The surface this nanobody covers combines an exposed β-strand edge with neighboring helices and loops rich in aromatic side chains. It belongs to a bacterial aldehyde ferredoxin oxidoreductase C-terminal domain-containing protein. All structures and effects on binding here are computed rather than measured.

Target: MKHELWTEGEKSQTFCLSGPRGDSARGLLGPGAKLAWTCEASSYFEAMTKYYEYMGWGEYKSGFPEQDKKTYKELGWE

Starting nanobody: DVQLVESGGGLVQPGGSLRLSCVASGFFVGAYWMGWVRQAPGKGLEWVSEIDTDGTPNYADSVKGRFAISRDNAKNTLYLQMNRLKPEDTAVYYCARGEKRFWVIFYAGQGTQVTVSS

A model of the two together, with the target as the first chain:
Amino acid sequence: MKHELWTEGEKSQTFCLSGPRGDSARGLLGPGAKLAWTCEASSYFEAMTKYYEYMGWGEYKSGFPEQDKKTYKELGWE
Amino acid sequence: DVQLVESGGGLVQPGGSLRLSCVASGFFVGAYWMGWVRQAPGKGLEWVSEIDTDGTPNYADSVKGRFAISRDNAKNTLYLQMNRLKPEDTAVYYCARGEKRFWVIFYAGQGTQVTVSS
Repeated sequence: MKHELWTEGEKSQTFCLSGPRGDSARGLLGPGAKLAWTCEASSYFEAMTKYYEYMGWGEYKSGFPEQDKKTYKELGWE
Repeated sequence: DVQLVESGGGLVQPGGSLRLSCVASGFFVGAYWMGWVRQAPGKGLEWVSEIDTDGTPNYADSVKGRFAISRDNAKNTLYLQMNRLKPEDTAVYYCARGEKRFWVIFYAGQGTQVTVSS
């Protein structure tokens, strides 16, 4: 599934799914928000791993990897 | 699906206190960075507070010493205790599931209005 990284101002970021499941977060964006990056990922864990690499934050570590590594297919989202 | 539902907002005088609640469903709050963001009228989003998976809290400078974030894992609920409220704290407060100190939002709730006025 496609993920979107939005930036607004100096420190505000929104990283959400492109589809309806991202609407709650995307709905908080103001008119000055810019789409900075996108990625394809099959799970939250994969998406966050790619996002951490993009930001230069090193390895993404999850506190609940069994839930985070469930694919969007397994969740019935696609 | 993921849902976040905020409550506890209202009208309060300067110097007053409020406690916000956020009930989560579809995920375990203890597994993620959780936080509060706010939006004042005509302004952008401002991160207020966050809590790490190990329970470590962080605060924006503008609220340090006045606000306290906490969670109750048994109730799957996030809280924001707001003390010594000021007119500049007036905003819609959103509960968010996010990631790391750059105040990333992945999911948010519908918001609860906090108005601090005489």

Numbering runs sequentially along each chain, with no antibody scheme, and residues are the binder's unless marked as the target's. In the starting model, the third binding loop, CDR3, pairs with the target strand through Ile105, flanked by Val104 and Phe106. In the first loop, CDR1, Phe28 and Ala31 rest against target Phe64, while Tyr32 hydrogen bonds to target Gln67 and Asp68. Each variant is built on the best design so far, the baseline, and compared with it.

For binding to the target, is Ile105Glu an upgrade or a downgrade?

Prediction: A downgrade. Ile105 makes backbone hydrogen bonds with target Gln13 and Phe15 and sits against target Ala25. With glutamate, the binder has no reliable modelled position. A charge is probably costly to bury beside that nonpolar methyl group, so isoleucine stays.

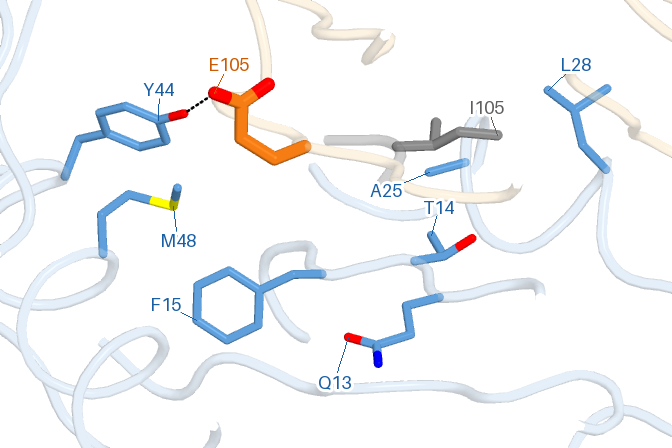
Ile105Glu, with the old side chain in gray, the new one in orange, and target residues including Gln13, Phe15 and Ala25 in blue. The close-ups each come from a single predicted structure, whose polar contacts are dashed; the discussion ignores those that don't recur across predictions.

What's the likely effect of Val104Ser?

Prediction: Likely a large gain in binding. Valine touches target Phe15 and Tyr51, whereas serine lies against target Gln13 and hydrogen bonds to target Tyr51. A small polar group appears to suit this spot between an amide and a hydroxyl. Although Tyr32 loses its hydrogen bond to target Gln67, this variant becomes the baseline.

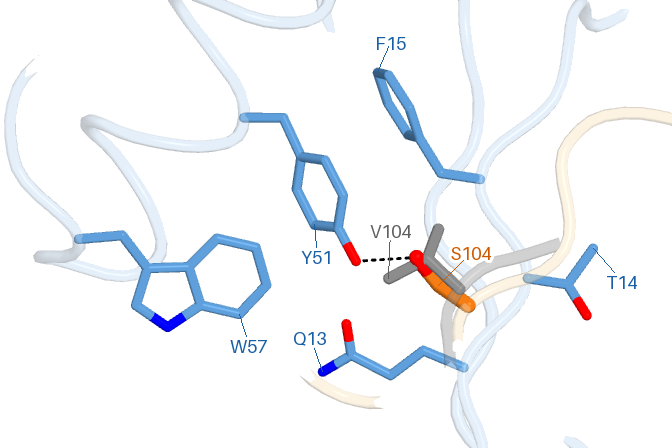
Val104Ser beside target Gln13, Phe15 and Tyr51.

True or false: Tyr32Leu would boost the binder's predicted affinity.

Prediction: False; it drops sharply. Tyrosine leans on target Tyr44 and hydrogen bonds to target Asp68. Leucine offers neither a flat ring nor a hydroxyl, which may be why no convincing complex emerges.

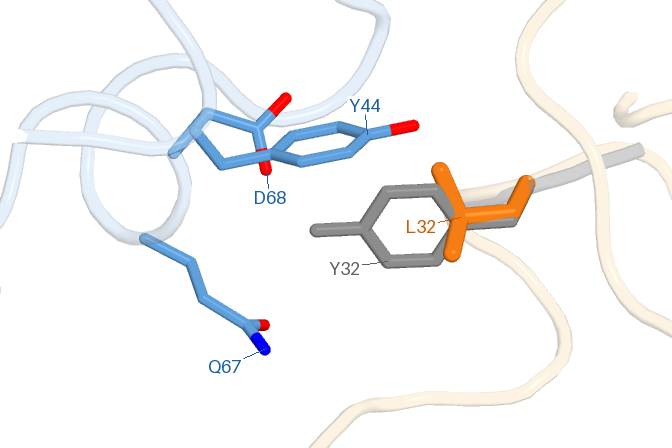
Tyr32Leu, overlaid on the baseline pose, with target Tyr44, Gln67 and Asp68.

Is Phe28Pro + Arg101Ser a gain, a loss or neutral for binding?

Prediction: A large loss. Phe28 only grazes target Phe64 and Gln67 in the baseline. Arg101, in CDR3, lies against target Tyr52 and Trp57 and hydrogen bonds to the latter's backbone. The variant's placement is uncertain. Serine lacks arginine's reach and proline may distort CDR1, but their effects cannot be separated.

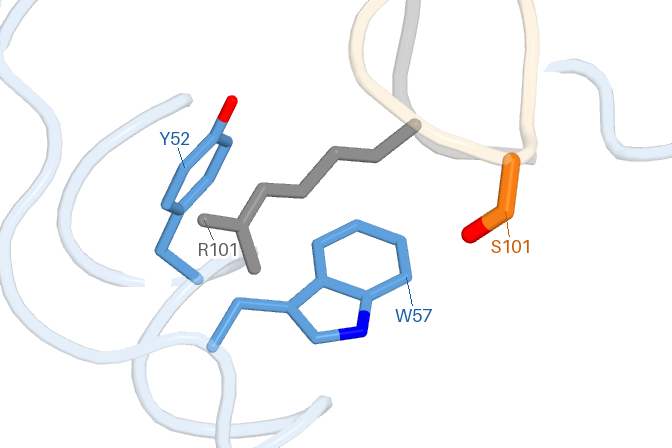
Arg101Ser near target Tyr52 and Trp57.

Where does Ala31Met + Tyr32His land relative to the baseline?

Prediction: Far below it, with no dependable binding arrangement. Methionine may crowd target Phe64 where alanine fits, and histidine may be too short to keep tyrosine's hydrogen bond to target Asp68. Either change, or both, could be responsible.

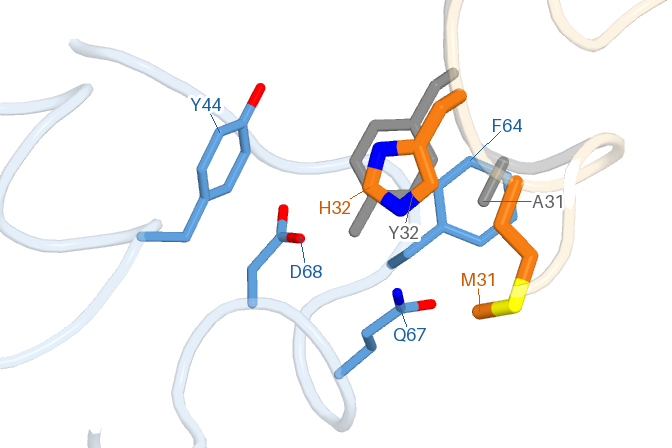
Ala31Met + Tyr32His among target Tyr44, Phe64, Gln67 and Asp68.

Is Phe102Thr + Ile105Met an upgrade or a downgrade?

Prediction: A downgrade. Phe102, in CDR3, spans target Glu10, Lys11, Gln13 and Trp57. Threonine keeps the last two and hydrogen bonds to target Tyr51, while Ser104 loses its bond to that residue. Met105 preserves the strand pairing and reaches target Leu28 as well as Ala25. These contacts don't clearly explain the decline, and neither change is kept.

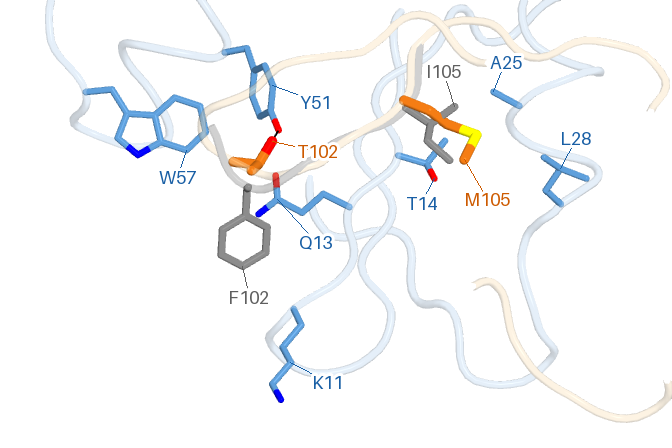
Phe102Thr + Ile105Met with target Gln13, Ala25, Leu28, Tyr51 and Trp57.

What's the likely effect of Phe106Trp?

Prediction: Likely a loss in binding. Both rings touch target His3, Phe15, Cys16 and Tyr44, so the contacts alone give no reason. Perhaps the bulkier tryptophan fits the same space less comfortably.

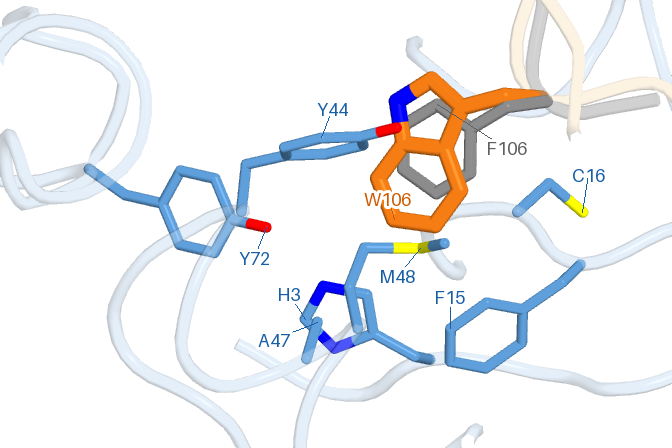
Phe106Trp among target His3, Phe15, Cys16 and Tyr44.

True or false: Arg101Gly would raise the computed affinity.

Prediction: False; it falls steeply. Glycine removes the side chain that lies along target Tyr52 and Trp57, and the binder can no longer be placed with confidence. Since this change comes alone, it shows that position 101 matters in itself. Added loop flexibility may also contribute.

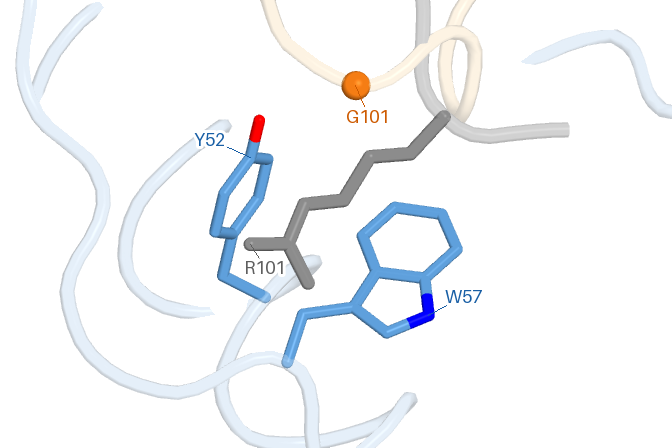
Arg101Gly, overlaid on the baseline pose, with target Tyr52 and Trp57.

Does Tyr32Arg count as a gain, a loss or neutral?

Prediction: A loss. Arginine forms a salt bridge with target Asp68 and a hydrogen bond to target Gln67, but gives up tyrosine's contact with target Tyr44. The charge pairing apparently fails to repay the lost ring packing.

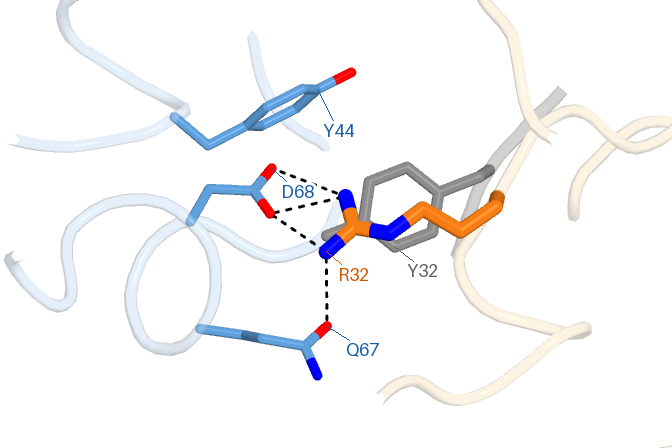
Tyr32Arg beside target Tyr44, Gln67 and Asp68.

Where does Arg101Tyr land relative to the baseline?

Prediction: Far below it. A ring could in principle stack with target Tyr52 and Trp57, yet the modelled complex is unreliable. Rigid tyrosine probably cannot copy arginine's way of lying along those rings while reaching the target backbone.

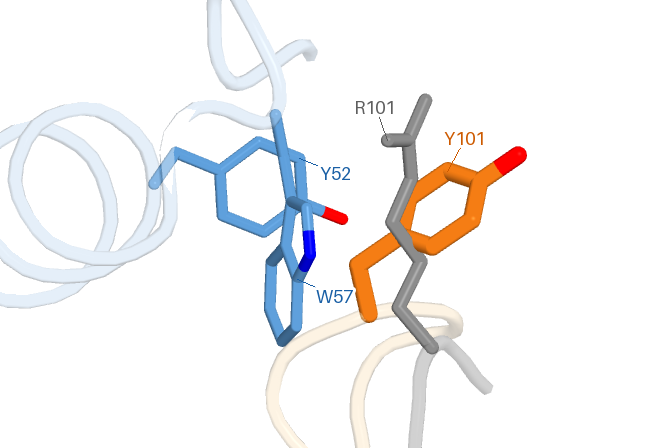
Arg101Tyr, overlaid on the baseline pose, with target Tyr52 and Trp57.

For binding, is Glu99Asn an upgrade or a downgrade?

Prediction: A downgrade. Glu99, early in CDR3, touches target Met48 and Tyr52 and hydrogen bonds to that tyrosine. Asparagine keeps only the methionine contact, plausibly because it is shorter and a weaker acceptor. Elsewhere, Asp1 loses a hydrogen bond to target Trp77, and Phe102 leaves target Gln13.

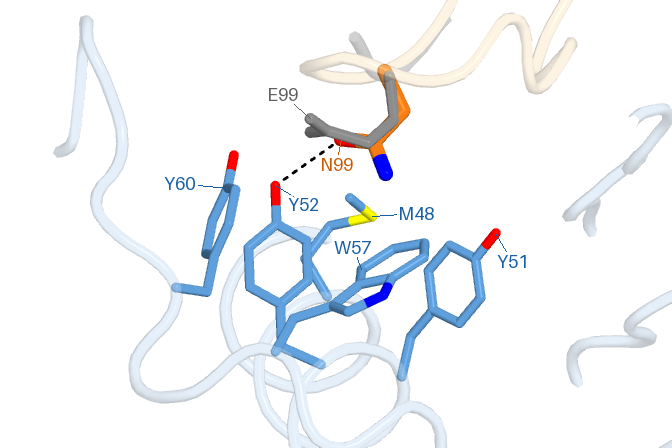
Glu99Asn near target Met48, Tyr51 and Tyr52.

What's the likely effect of Gly26Lys + Phe106Tyr?

Prediction: Likely a loss in binding. The nanobody docks differently, with Tyr106 against target Ser12, Gln13 and Thr14, away from phenylalanine's site by target Phe15 and Tyr44. Position 26, in CDR1, goes from brushing target Gln67 to brushing target Leu28. The shift can't be assigned to either change alone.

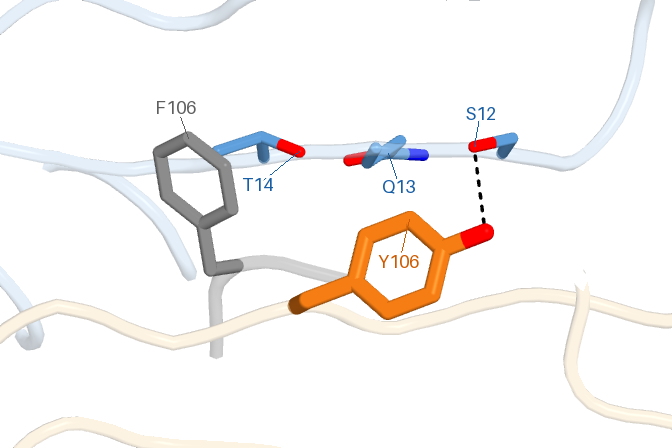
Phe106Tyr with target Ser12, Gln13 and Thr14, the baseline binder overlaid on the variant's pose.

True or false: Arg101Leu would improve the expected affinity.

Prediction: False; it goes down a long way. Leucine finds no lasting contact with the target, and Phe102 loses touch with target Gln13. Hydrophobicity alone seems insufficient to engage target Tyr52 and Trp57 without arginine's length and charged tip.

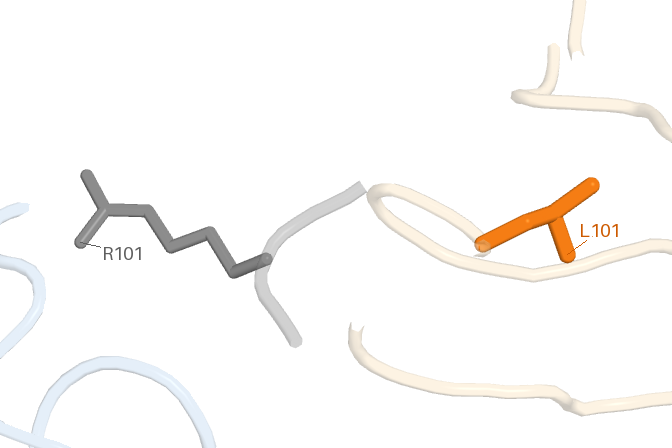
Arg101Leu, with the baseline binder overlaid on the variant's pose.

Is Phe102Val a gain, a loss or neutral for binding?

Prediction: A large loss. The ring spanning target Glu10, Lys11, Gln13 and Trp57 is gone, and no trustworthy pose remains. Valine branches close to the backbone, which may disfavor the shape this loop needs.

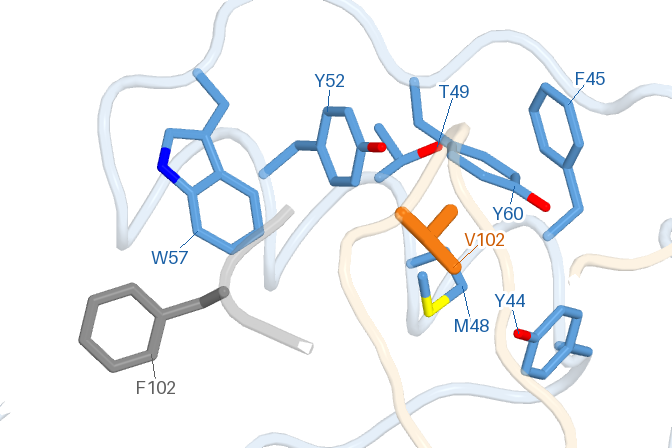
Phe102Val, overlaid on the baseline pose, with target residues including Met48, Tyr52 and Trp57.

Where does Phe102Ser land relative to the baseline?

Prediction: Above it. Serine gives up target Glu10, Lys11 and Gln13, keeps target Trp57, and takes over the hydrogen bond to target Tyr51 from Ser104. The ring is therefore dispensable, and the contrast with valine suggests that a small, unbranched residue suits the loop. Ser102 joins Ser104 in the baseline.

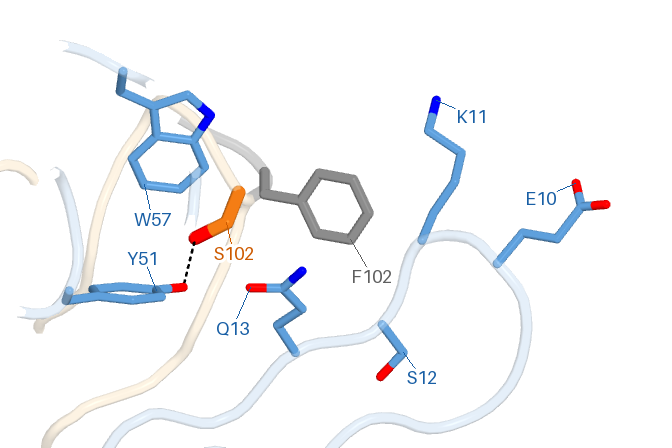
Phe102Ser among target Glu10, Lys11, Gln13, Tyr51 and Trp57.

On this updated baseline, is Tyr32Arg an upgrade or a downgrade?

Prediction: A large downgrade. Arginine again pairs with target Asp68 and hydrogen bonds to target Gln67, and now touches target Phe64 too. It again loses target Tyr44, supporting the idea that tyrosine's packing is worth more here than a salt bridge.

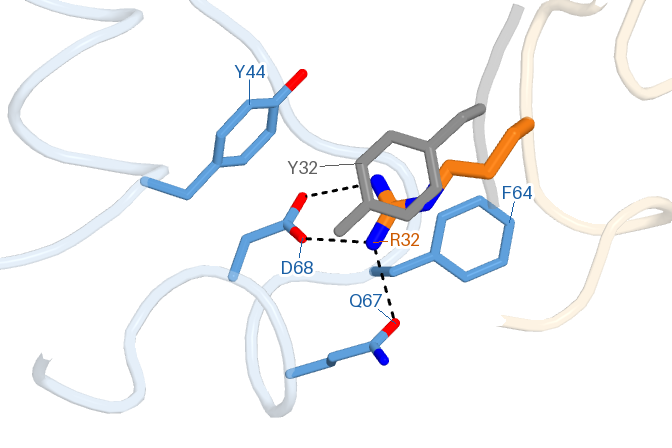
Tyr32Arg with target Tyr44, Phe64, Gln67 and Asp68.

What's the likely effect of Ser102Gly + Phe106Gln?

Prediction: Likely a gain in binding. Glycine drops the hydrogen bond to target Tyr51 and only skims the surface. Gln106 gives up target His3, Phe15 and Cys16 but stays against target Tyr44 and adds a hydrogen bond to it. Meanwhile, Tyr32 regains its bond to target Gln67, and Glu99 meets target Tyr51. A more pliable loop, the new polar contact, or both may be helping. The pair enters the baseline together.

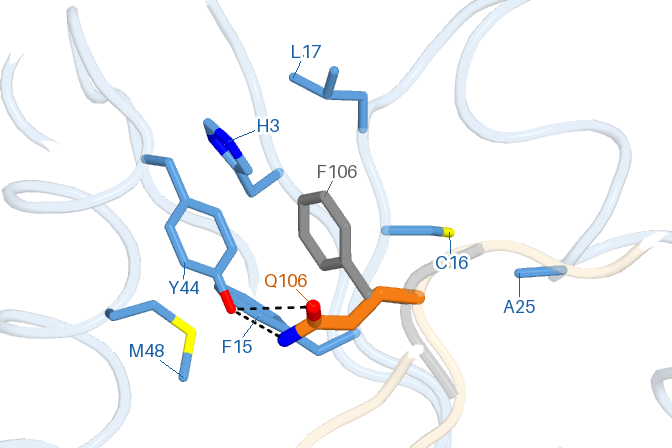
Phe106Gln among target His3, Phe15, Cys16 and Tyr44.

True or false: Arg101Trp would boost the predicted affinity.

Prediction: False; it drops substantially. Arginine still rests on target Tyr52 and Trp57 in this baseline, while tryptophan leaves the docking unresolved. Those rings may prefer a flexible, positively charged partner to another aromatic group.

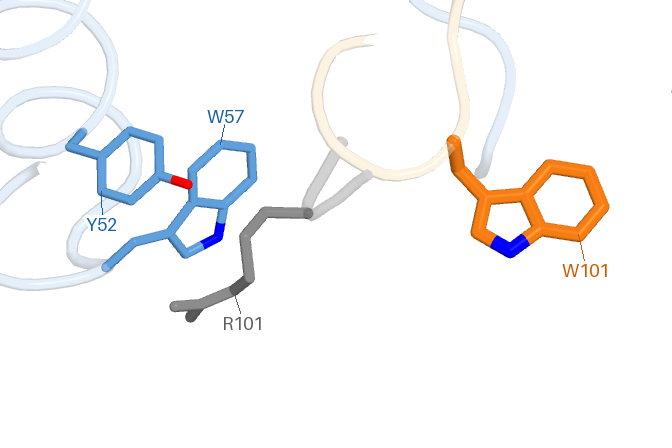
Arg101Trp, overlaid on the baseline pose, with target Tyr52 and Trp57.

Does Trp103Glu count as a gain, a loss or neutral?

Prediction: A large loss, with no well-defined complex. Trp103 makes only glancing contact with target Lys11 and Gln13, which doesn't explain so big an effect. It may support the shape of CDR3, or a negative charge may be unwelcome here.

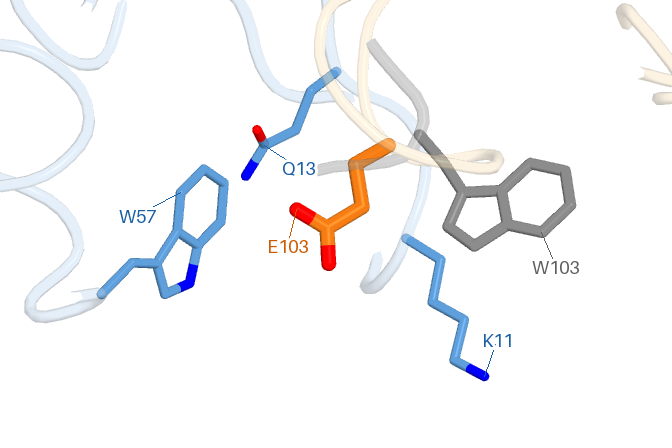
Trp103Glu, overlaid on the baseline pose, with target Lys11, Gln13 and Trp57.

The best design overall carries Phe102Gly + Val104Ser + Phe106Gln relative to the start. It ranks far above the starting nanobody in predicted binding, and its interface is modelled with confidence.

Final nanobody: DVQLVESGGGLVQPGGSLRLSCVASGFFVGAYWMGWVRQAPGKGLEWVSEIDTDGTPNYADSVKGRFAISRDNAKNTLYLQMNRLKPEDTAVYYCARGEKRGWSIQYAGQGTQVTVSS

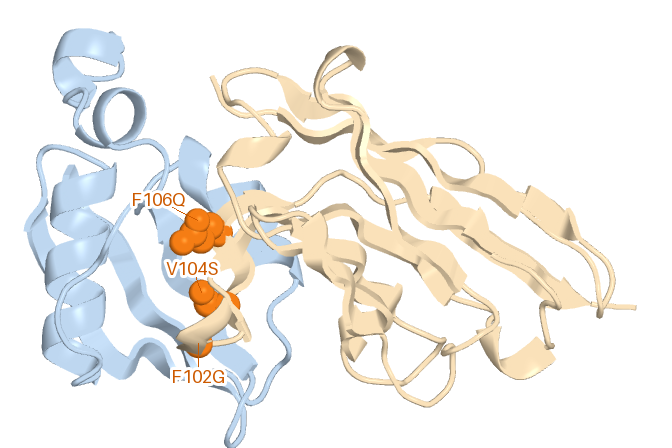
The whole final complex, with the target in pale blue, the binder in pale orange, and side chains that differ from the start as orange spheres.

For this target, the predictions favor a binder that pairs with the exposed strand and engages the aromatic residues around it. Ile105 supplies the backbone pairing with target Gln13 and Phe15, plus a nonpolar side chain for target Ala25. Tyr32 offers a ring for target Tyr44 along with hydrogen bonds to target Gln67 and Asp68. Glu99 has the reach to bond with target Tyr52, and Arg101 lays a long, positively charged side chain against target Tyr52 and Trp57. Around this core, Asp1 forms a salt bridge with target Arg21, and Leu45, Tyr94 and Ala108 cover target Leu28, though no variant tests those positions.

Between the anchors, the predictions favor small or polar residues: serine at 104, and either serine at 102 or, better, glycine at 102 together with glutamine at 106. They also favor keeping Trp103 despite its light contact. They argue against glutamate at 103 or 105, valine at 102, a larger ring at 106, a shorter amide at 99, trading Tyr32's ring for a salt bridge, and replacing Arg101 with a small, aliphatic or aromatic residue.